# Editing a nanobody against a Streptomyces maltogenic amylase-like protein

The target was a maltogenic amylase-like C-terminal domain-containing protein from Streptomyces.

Target sequence: MLAFLREYEDDLVLCVHNFSRFAQPTELDLRTYDGRHPVELIGGVRFPAIGELPYLLTLQGHGFYWFRLTRVASRIGRR

Starting nanobody, numbered sequentially like the target: EVQLVESGGGLVQTGDSLRLSCAASGSVLSNNDVAWFRQAPGKQRELVARVSSSGSTQYADFAKVRFTISRDTAKQTVYLQMSSLRPEDTAVYYCAVLLNLRLYWGQGTQVTVSS

Computed backbone of the complex, before any changes:
Amino acid sequence: MLAFLREYEDDLVLCVHNFSRFAQPTELDLRTYDGRHPVELIGGVRFPAIGELPYLLTLQGHGFYWFRLTRVASRIGRR
Amino acid sequence: EVQLVESGGGLVQTGDSLRLSCAASGSVLSNNDVAWFRQAPGKQRELVARVSSSGSTQYADFAKVRFTISRDTAKQTVYLQMSSLRPEDTAVYYCAVLLNLRLYWGQGTQVTVSS
């Protein structure tokens, strides 16, 4: 299991890869990113928001997730 | 605009080798993570191999001995050298790049391995 973050300007992408043929659960410490929610880059599926608890994912054999970690918009003001 | 083009697929026999190429316009493949995926009919797309921006490589367990991913920055091309091919390697092979945190896929190249 390989997990890492990529950062460009104000964007964050979390990459998680399972190189094994076996489905594998993983617990990621994402507490630094509390208040963001992962959105898959491929299908656009929104995952539950990151909080204080370990972030649980299960990856299929040879599976992957590439997530944009987006802030929950607390305020979208008019300019 | 980013364009990825896979090539090098074809019909081969068990035990043969193939080299797949992933070409991109511009300098897209120089400083970005690139990965190969494959998808057989009726199955989910699965990770085959990746090469990081720093040049480190990782392989799915089925690929670790038989396949090699490499990058040629002068040609802006990433390769997947496949050896000892088996019928279960039959799939469409895709390359993907994460450029400025945007995901780009190629259209894929078909690899068919007959017994």

All structures and binding changes described here came from a model's predictions for each mutant, and none was measured.

## Ala96→Val

In the nanobody's CDR3, Ala96 rested against the target's Trp66. Changing it to valine was expected to reduce affinity. The mutant could not be placed on the target with confidence, so its contacts were unknown, but a branched side chain may have been too bulky beside the indole ring.

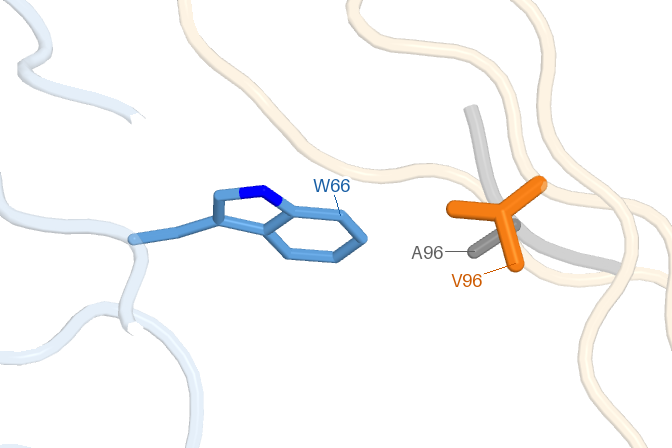
Ala96→Val beside the target's Trp66, with the old side chain in gray, the new one in orange and target residues in blue. Throughout, dashed lines are the polar contacts of just the one model drawn; some don't hold up in repeat predictions, and the text doesn't count them.

## Arg50→Lys and Leu101→Lys

Arg50 in CDR2 lay against the target's Leu2, Phe4 and Phe19, close to the like charge of its Arg6. Leu101 in CDR3 nestled among the target's Arg6, Glu7, Tyr8, Asp11, Leu12 and Val13, with a backbone hydrogen bond to Arg68. Placing lysine at both positions was expected to reduce affinity sharply. No reliable binding mode emerged. Burying a charge in leucine's place could have been costly, though the edits were not separated.

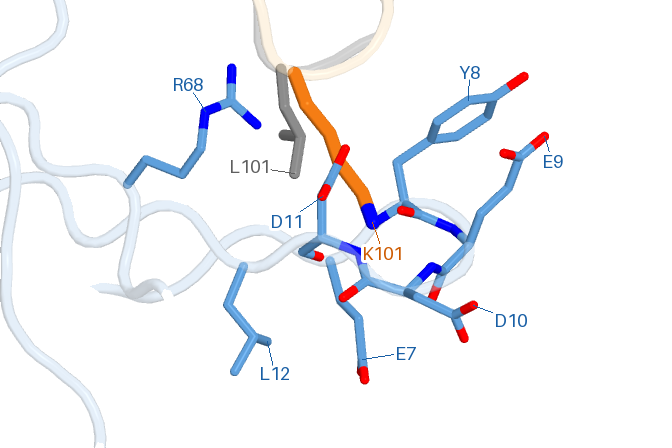
Leu101→Lys laid onto the earlier design's pose, near the target's Glu7, Tyr8, Asp11, Leu12 and Arg68.

## Gln58→Tyr

Gln58 in CDR2 touched the target's Leu2 and Phe19. With tyrosine there, affinity was expected to fall. The modelled complex was too uncertain to explain why, although these greasy neighbors might have seemed good partners for a ring.

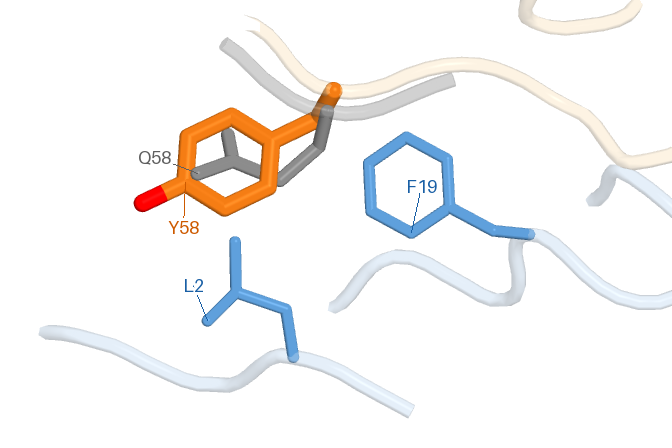
Gln58→Tyr with the target's Leu2 and Phe19.

## Leu101→Trp

This mutant put tryptophan in place of Leu101, which sat between the target's Arg6–Tyr8 and Asp11–Val13 stretches. The edit was expected to reduce affinity. Its pose was uncertain, but the result suggested that hydrophobicity alone was not enough and that the indole was too large for the site.

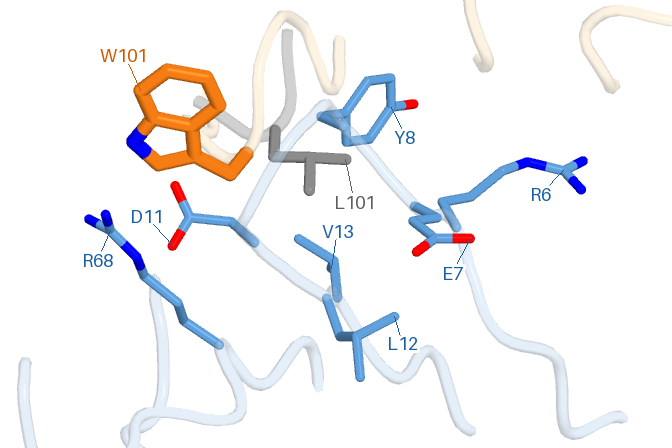
Leu101→Trp among the target's Arg6, Tyr8, Asp11, Val13 and Arg68.

## Tyr59→His

Tyr59 in CDR2 only grazed the target's Phe19. Histidine was expected to leave affinity essentially unchanged. It brushed Phe19 just as lightly, consistent with a peripheral position, and the parent sequence was kept.

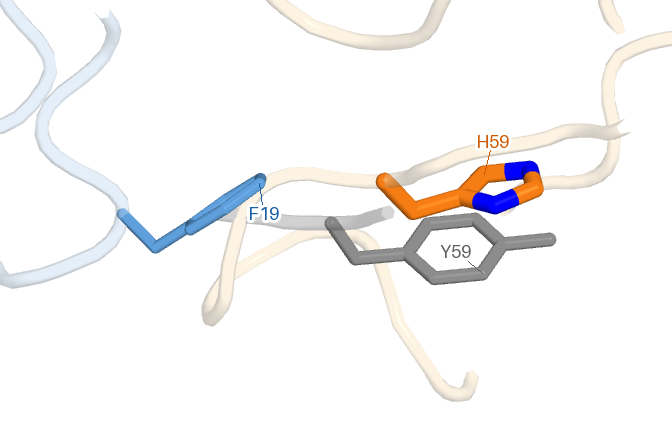
Tyr59→His near the target's Phe19.

## Leu101→Arg and Leu103→Asn

Both edits fell in CDR3, where Leu101 filled its site by the target's Val13 and Leu103 leaned on the target's Leu41, Ile42 and Trp66. A large reduction in affinity was expected for the pair. The model found no convincing placement. Trading both leucines for charged or polar side chains probably removed important hydrophobic contact, but the share of each was unknown.

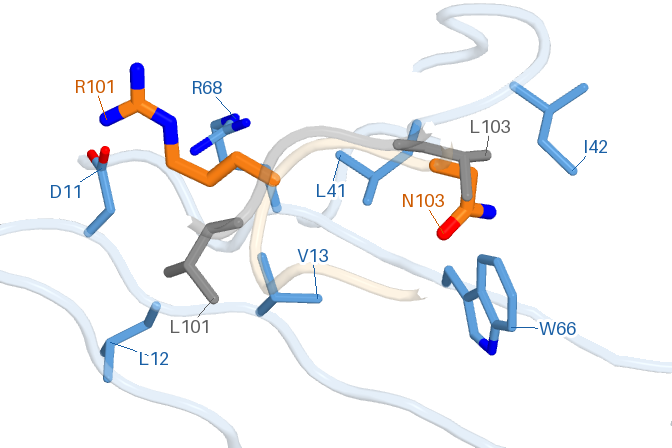
Leu101→Arg and Leu103→Asn laid onto the earlier design's pose, with the target's Asp11, Val13, Leu41, Ile42 and Trp66.

## Ala35→Tyr

Ala35 in CDR1 had no consistent contact with the target. Tyrosine at this position was expected to enhance affinity, and the mutant became the parent sequence.

The new ring lay against the target's His17 and Trp66 and hydrogen-bonded to His17. Framework Leu47 also gained contact with the target's His62 and Phe64, while Arg50 lost contact with Phe19. Tyrosine apparently filled space that alanine had left empty, supplying both an aromatic surface and a polar partner.

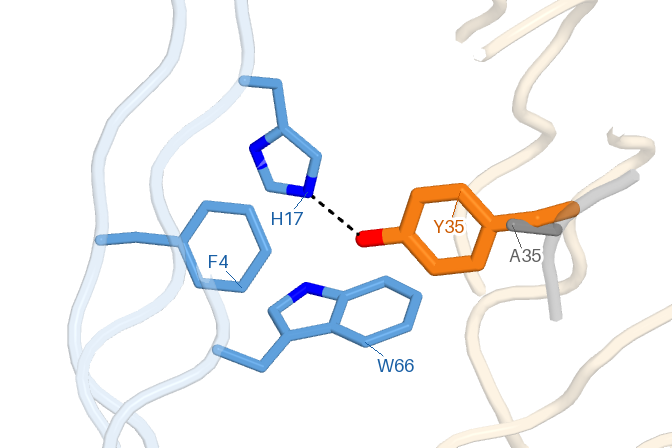
Ala35→Tyr with the target's Phe4, His17 and Trp66.

## Tyr35→Leu and Asn100→Met

Tyr35 bridged the target's His17 and Trp66, and Asn100 in CDR3 touched the target's Tyr8. Leucine and methionine in their places were expected to reduce affinity. Met100 still met Tyr8, whereas Leu35 kept Trp66 but lost both the contact and the hydrogen bond with His17. That loss was the likelier cause, although neither edit was tried alone.

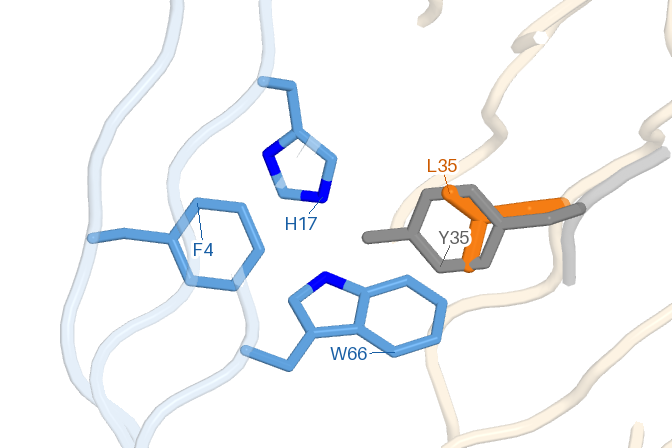
Tyr35→Leu with the target's Phe4, His17 and Trp66.

## Asp33→Ala and Leu101→Gln

Asp33 in CDR1 formed a salt bridge with the target's Arg6, which also bordered the nanobody's Leu101. With alanine at 33 and glutamine at 101, affinity was expected to drop steeply. The mutant had no trustworthy pose. Alanine could not make the salt bridge and glutamine was more polar than leucine, so either edit may have contributed.

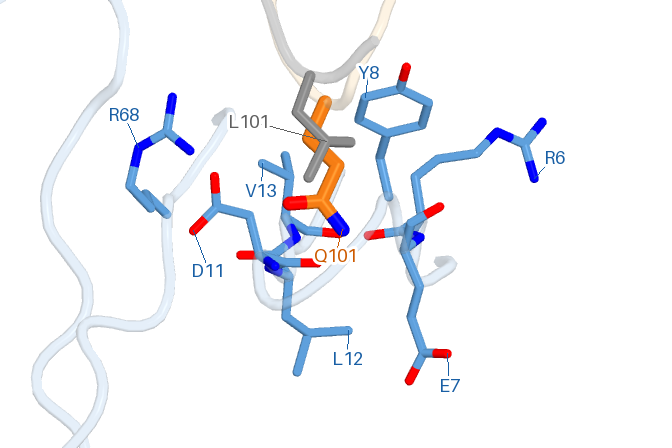
Leu101→Gln laid onto the earlier design's pose, among the target's Arg6, Tyr8, Asp11, Val13 and Arg68.

## Arg50→Leu and Asn100→Arg

Arg50 now touched the target's Leu2 and Phe4 and remained near its positively charged Arg6, while Asn100 rested on the target's Tyr8. Together, leucine at 50 and arginine at 100 were expected to enhance affinity greatly. Both were carried into the parent sequence.

Leu50 settled against the target's Phe4 and Phe19, and Arg100 kept the Tyr8 contact. Elsewhere on the target, Phe4 gained contact with Asp33, Trp66 a hydrogen bond with Tyr35, and Arg6 contact with Leu98. Removing a repulsive charge and giving the phenylalanines a nonpolar partner was a plausible explanation, though Arg100 may also have helped.

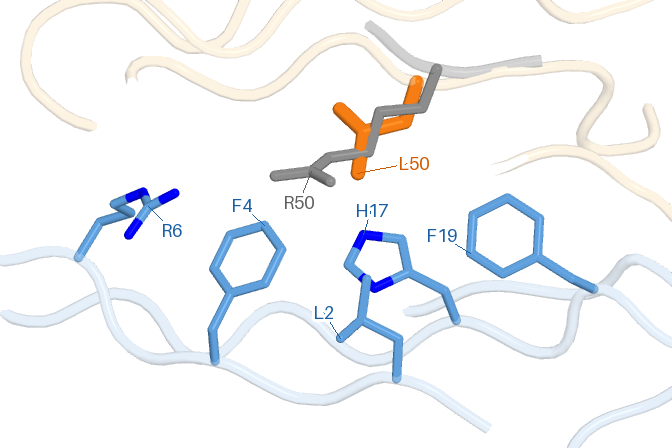
Arg50→Leu with the target's Leu2, Phe4, Arg6, His17 and Phe19.

## Tyr35→Ala and Leu50→Arg

Tyr35 hydrogen-bonded to the target's His17 and Trp66, and Leu50 covered the target's Phe4 and Phe19. Restoring the starting residues at both was expected to reduce affinity substantially.

Ala35 scarcely reached Trp66, and Arg50 again brought positive charge near Arg6. Asp33, Leu98 and Trp105 lost their packing against the target's Phe4, Arg6 and Trp66, respectively. Arg100 was still present, so it evidently could not make up for the two reversions.

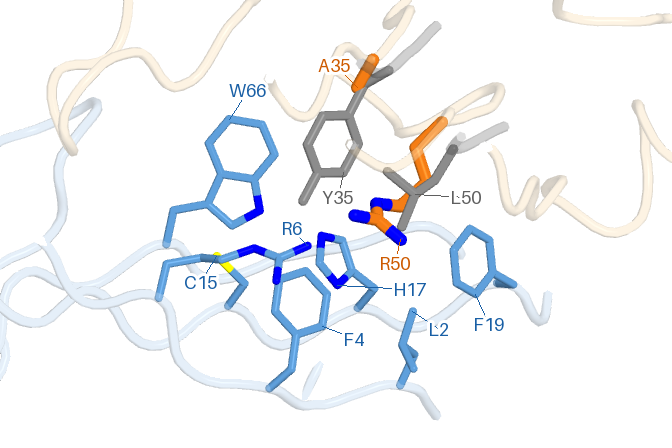
Leu50→Arg and Tyr35→Ala with the target's Phe4, Arg6, His17, Phe19 and Trp66.

## Asp33→Lys and Arg100→Lys

Asp33 paired with the target's Arg6 and touched its Phe4, while Arg100 lay along its Tyr8. The double lysine mutant was expected to reduce affinity by a wide margin.

Lys100 preserved the Tyr8 contact, and Lys33 touched Phe4 and Arg6, but the salt bridge had given way to like charges side by side. Leu50 also lost the target's Phe4, and Leu101 its Glu7. Charge reversal was the most evident liability, although it was not isolated.

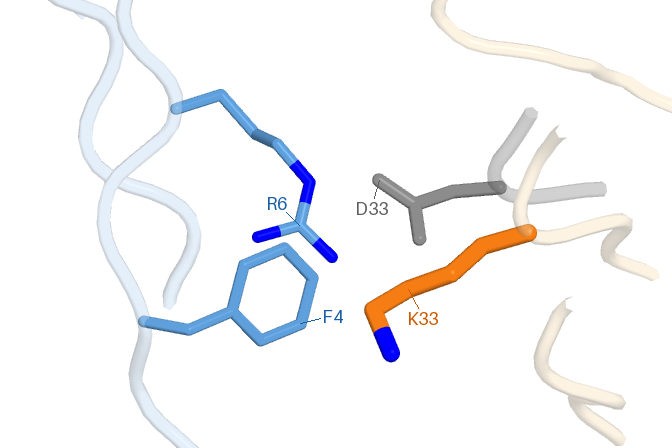
Asp33→Lys with the target's Phe4 and Arg6.

## Asp33→Lys and Leu101→Ala

Lysine again replaced Asp33, the partner of the target's Arg6, this time with alanine replacing the extensively surrounded Leu101. Affinity was expected to decrease.

Lys33 stayed on the target's Phe4, near the like charge of Arg6. Ala101 retained only Asp11 and the backbone hydrogen bond to Arg68. Leu98 picked up the target's Val13, while Leu50 lost Phe4 and Gln58 lost Leu2. Repulsion and an underfilled site probably both mattered, but the contacts did not explain why the predicted loss was smaller than in the previous mutant.

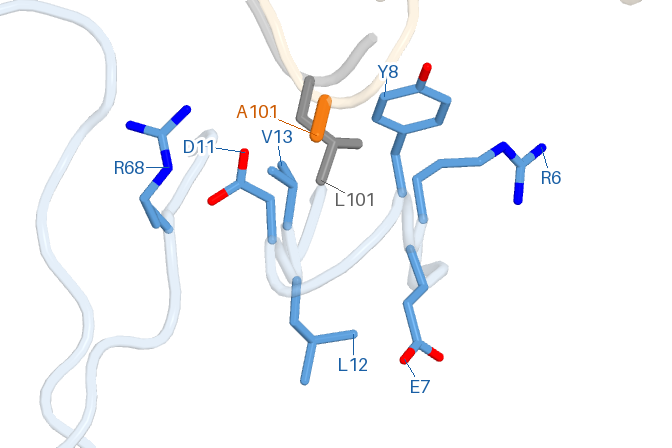
Leu101→Ala among the target's Arg6, Tyr8, Asp11, Val13 and Arg68.

## Ser52→Asp and Arg100→Tyr

Ser52 in CDR2 made only glancing contact with the target's Arg6, and Arg100 touched the target's Tyr8. Aspartate and tyrosine in their places were expected neither to enhance nor to reduce affinity appreciably, so the parent sequence stayed. Asp52 formed no salt bridge with Arg6, and Tyr100 still lay against Tyr8. Unless the edits offset each other, position 100 did not require a positive charge.

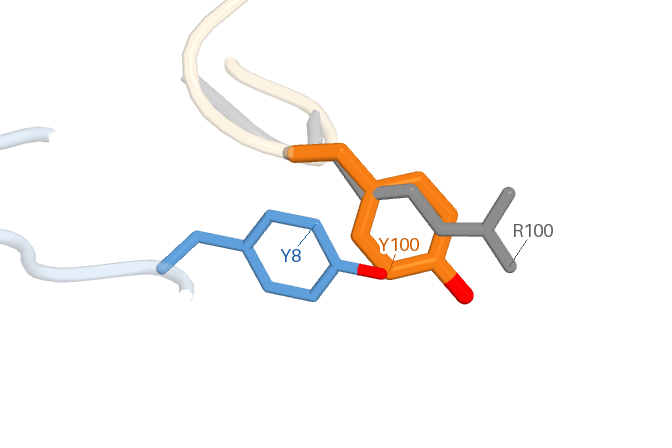
Arg100→Tyr beside the target's Tyr8.

## Leu50→Val and Ser53→Ala

Leu50 spanned the target's Phe4 and Phe19, and nearby Ser53 lightly touched the target's Arg6. Shortening them to valine and alanine was expected to reduce affinity. Val50 reached Phe19 but not Phe4, and Ala53 had no persistent contact. Valine was probably too short to span the rings, though losing the serine hydroxyl could also have counted.

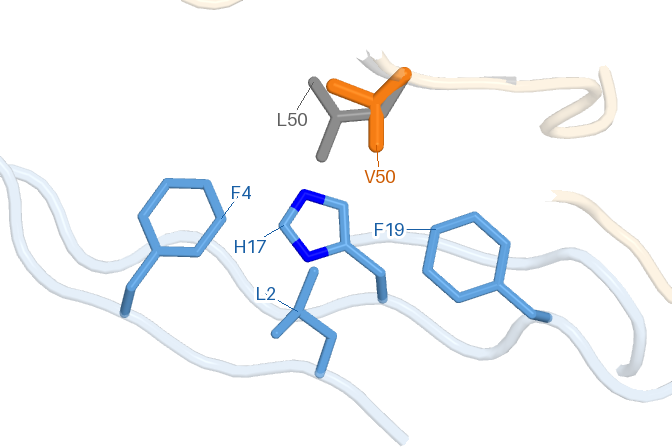
Leu50→Val with the target's Leu2, Phe4, His17 and Phe19.

## Asp33→Gln and Leu98→Trp

Asp33 and the CDR3 residue Leu98 both met the target's Arg6, the former through its salt bridge. Glutamine at 33 with tryptophan at 98 was expected to reduce affinity severely.

Trp98 spread across the target's Arg6, Val13, Cys15, Leu41 and Trp66, but Gln33 merely skimmed Phe4 and Arg6. Leu50 lost the target's Phe4, and Leu101 lost both Leu12 and its backbone hydrogen bond to Arg68. The indole's broader contact did not compensate for the missing salt bridge, and its bulk may itself have displaced CDR3.

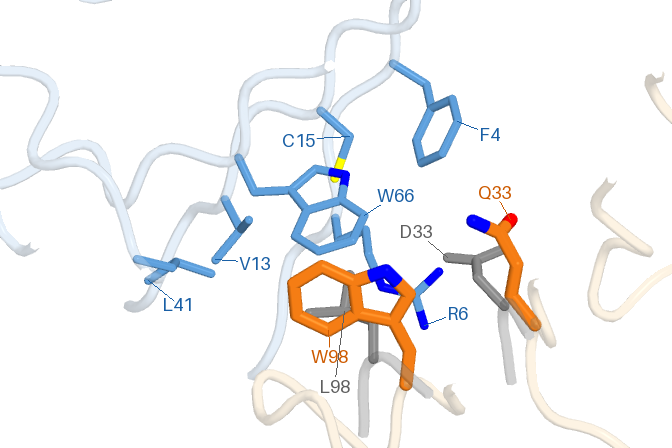
Leu98→Trp and Asp33→Gln with the target's Phe4, Arg6, Val13, Cys15, Leu41 and Trp66.

## Leu101→Tyr

Leu101 still sat between the target's Arg6–Tyr8 and Asp11–Val13, its backbone bonded to Arg68. A reduction in affinity was expected when tyrosine alone replaced it. Tyr101 touched only Asp11 and Arg68 and lacked the backbone hydrogen bond, while Leu98 exchanged the target's Arg6 for Val13. As with tryptophan, an aromatic ring seemed to fit this site less well than leucine.

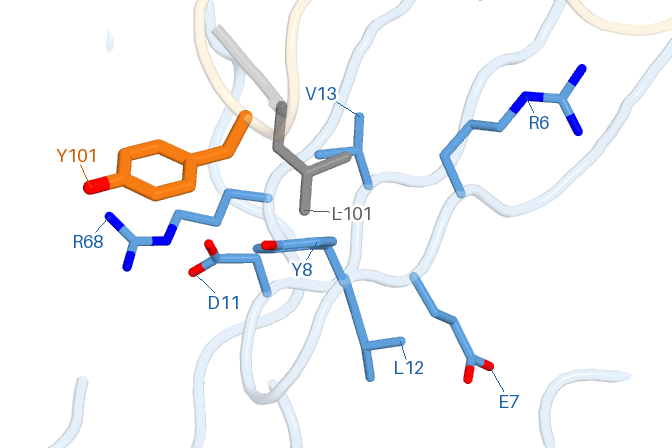
Leu101→Tyr among the target's Arg6, Tyr8, Asp11, Val13 and Arg68.

## Tyr59→Leu and Leu99→Tyr

Tyr59 lay at the fringe of the target's Phe19, and Leu99 in CDR3 had no lasting target contact. Exchanging their residue types was expected to enhance affinity, and this mutant became the parent sequence.

Leu59 still only brushed Phe19, and Tyr99 made no regular contact. Arg100 gained a hydrogen bond to the target's Tyr8, while Gln58 lost the target's Leu2. The edited residues' own contacts did not explain the result, which may have reflected a subtle shift in the loops.

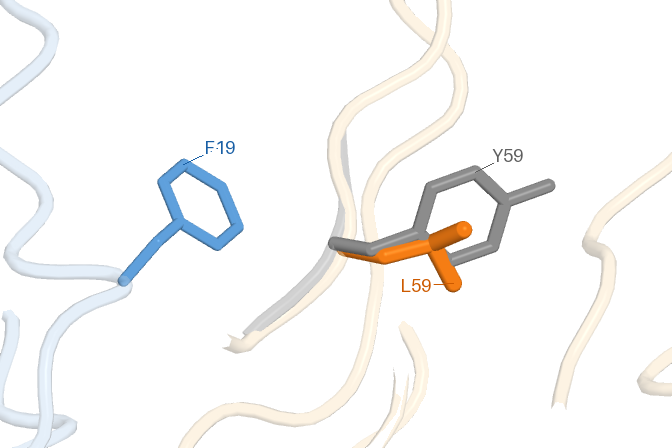
Tyr59→Leu near the target's Phe19.

## Leu50→Tyr and Leu59→Ile

Leu50 lay against the target's Phe4 and Phe19, with Leu59 at the edge of Phe19. Tyrosine at 50 and isoleucine at 59 were expected to reduce affinity.

Tyr50 kept both phenylalanines and added the target's Leu2, and Ile59 remained marginal. However, framework Glu46 lost its packing against the target's His62, and Ser53 lost a hydrogen bond to Arg6. The larger ring may have nudged the nanobody out of position, though the isoleucine could not be excluded.

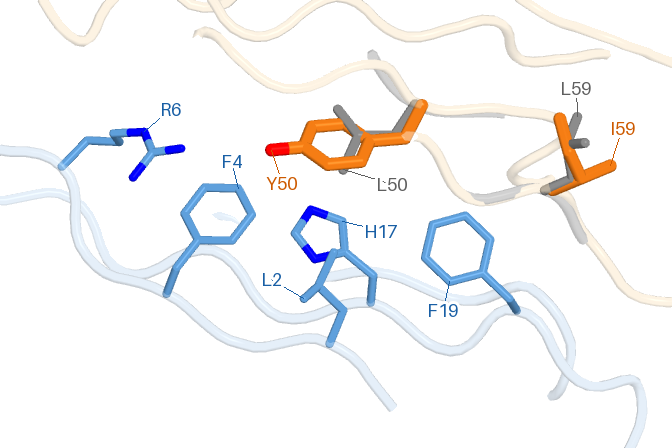
Leu50→Tyr and Leu59→Ile with the target's Leu2, Phe4, Arg6, His17 and Phe19.

## The final design

The best design carried Ala35→Tyr, Arg50→Leu, Tyr59→Leu, Leu99→Tyr and Asn100→Arg. Its interface was modelled with confidence, and the edits together were expected to enhance affinity greatly over the starting nanobody.

Final sequence: EVQLVESGGGLVQTGDSLRLSCAASGSVLSNNDVYWFRQAPGKQRELVALVSSSGSTQLADFAKVRFTISRDTAKQTVYLQMSSLRPEDTAVYYCAVLYRLRLYWGQGTQVTVSS

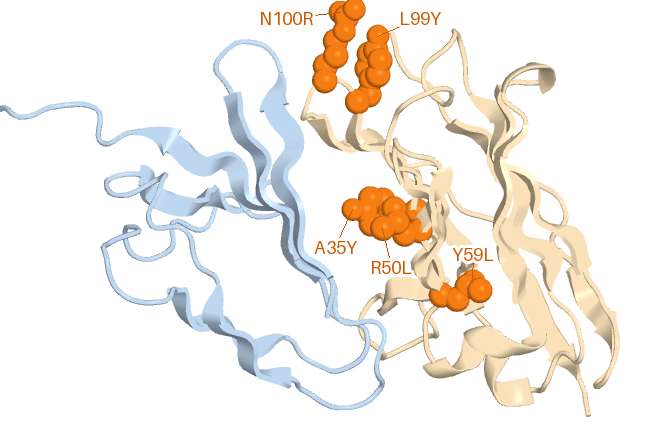
The whole final complex, with the target in pale blue, the nanobody in pale orange and side chains that differ from the start as orange spheres.

## What the predictions favored for this target

The predictions favored a tyrosine at binder position 35, able to lie against and hydrogen-bond to the target's His17 and Trp66. At position 50 they favored a medium-sized nonpolar side chain, leucine, spanning the target's Phe4 and Phe19. The target's Arg6 was best met by the negative charge of Asp33, supported by Ser53 and Leu98. Leu101 suited the site between the target's Arg6–Tyr8 and Asp11–Val13, and every mutant that replaced it fared worse. Positions 59 and 100 appeared more tolerant.

The final model also kept Leu103 against the target's Leu41, Ile42 and Trp66. Framework residues Phe37, Glu46, Leu47, Asp61, Phe62 and Trp105 covered the target's Phe19–Arg21, His62, Phe64 and Trp66, although none of them was edited.

The predictions argued against positive charge at binder positions 33 or 50, near the target's Arg6, and against aromatic rings at 101, valine at 96 and tyrosine at 58. Smaller side chains at 35 or 50, and larger rings at 50 or 98, also looked unfavorable, though these were tried only alongside other edits. Added bulk helped where it filled an empty space, but seemed a poor trade where it disturbed existing contacts.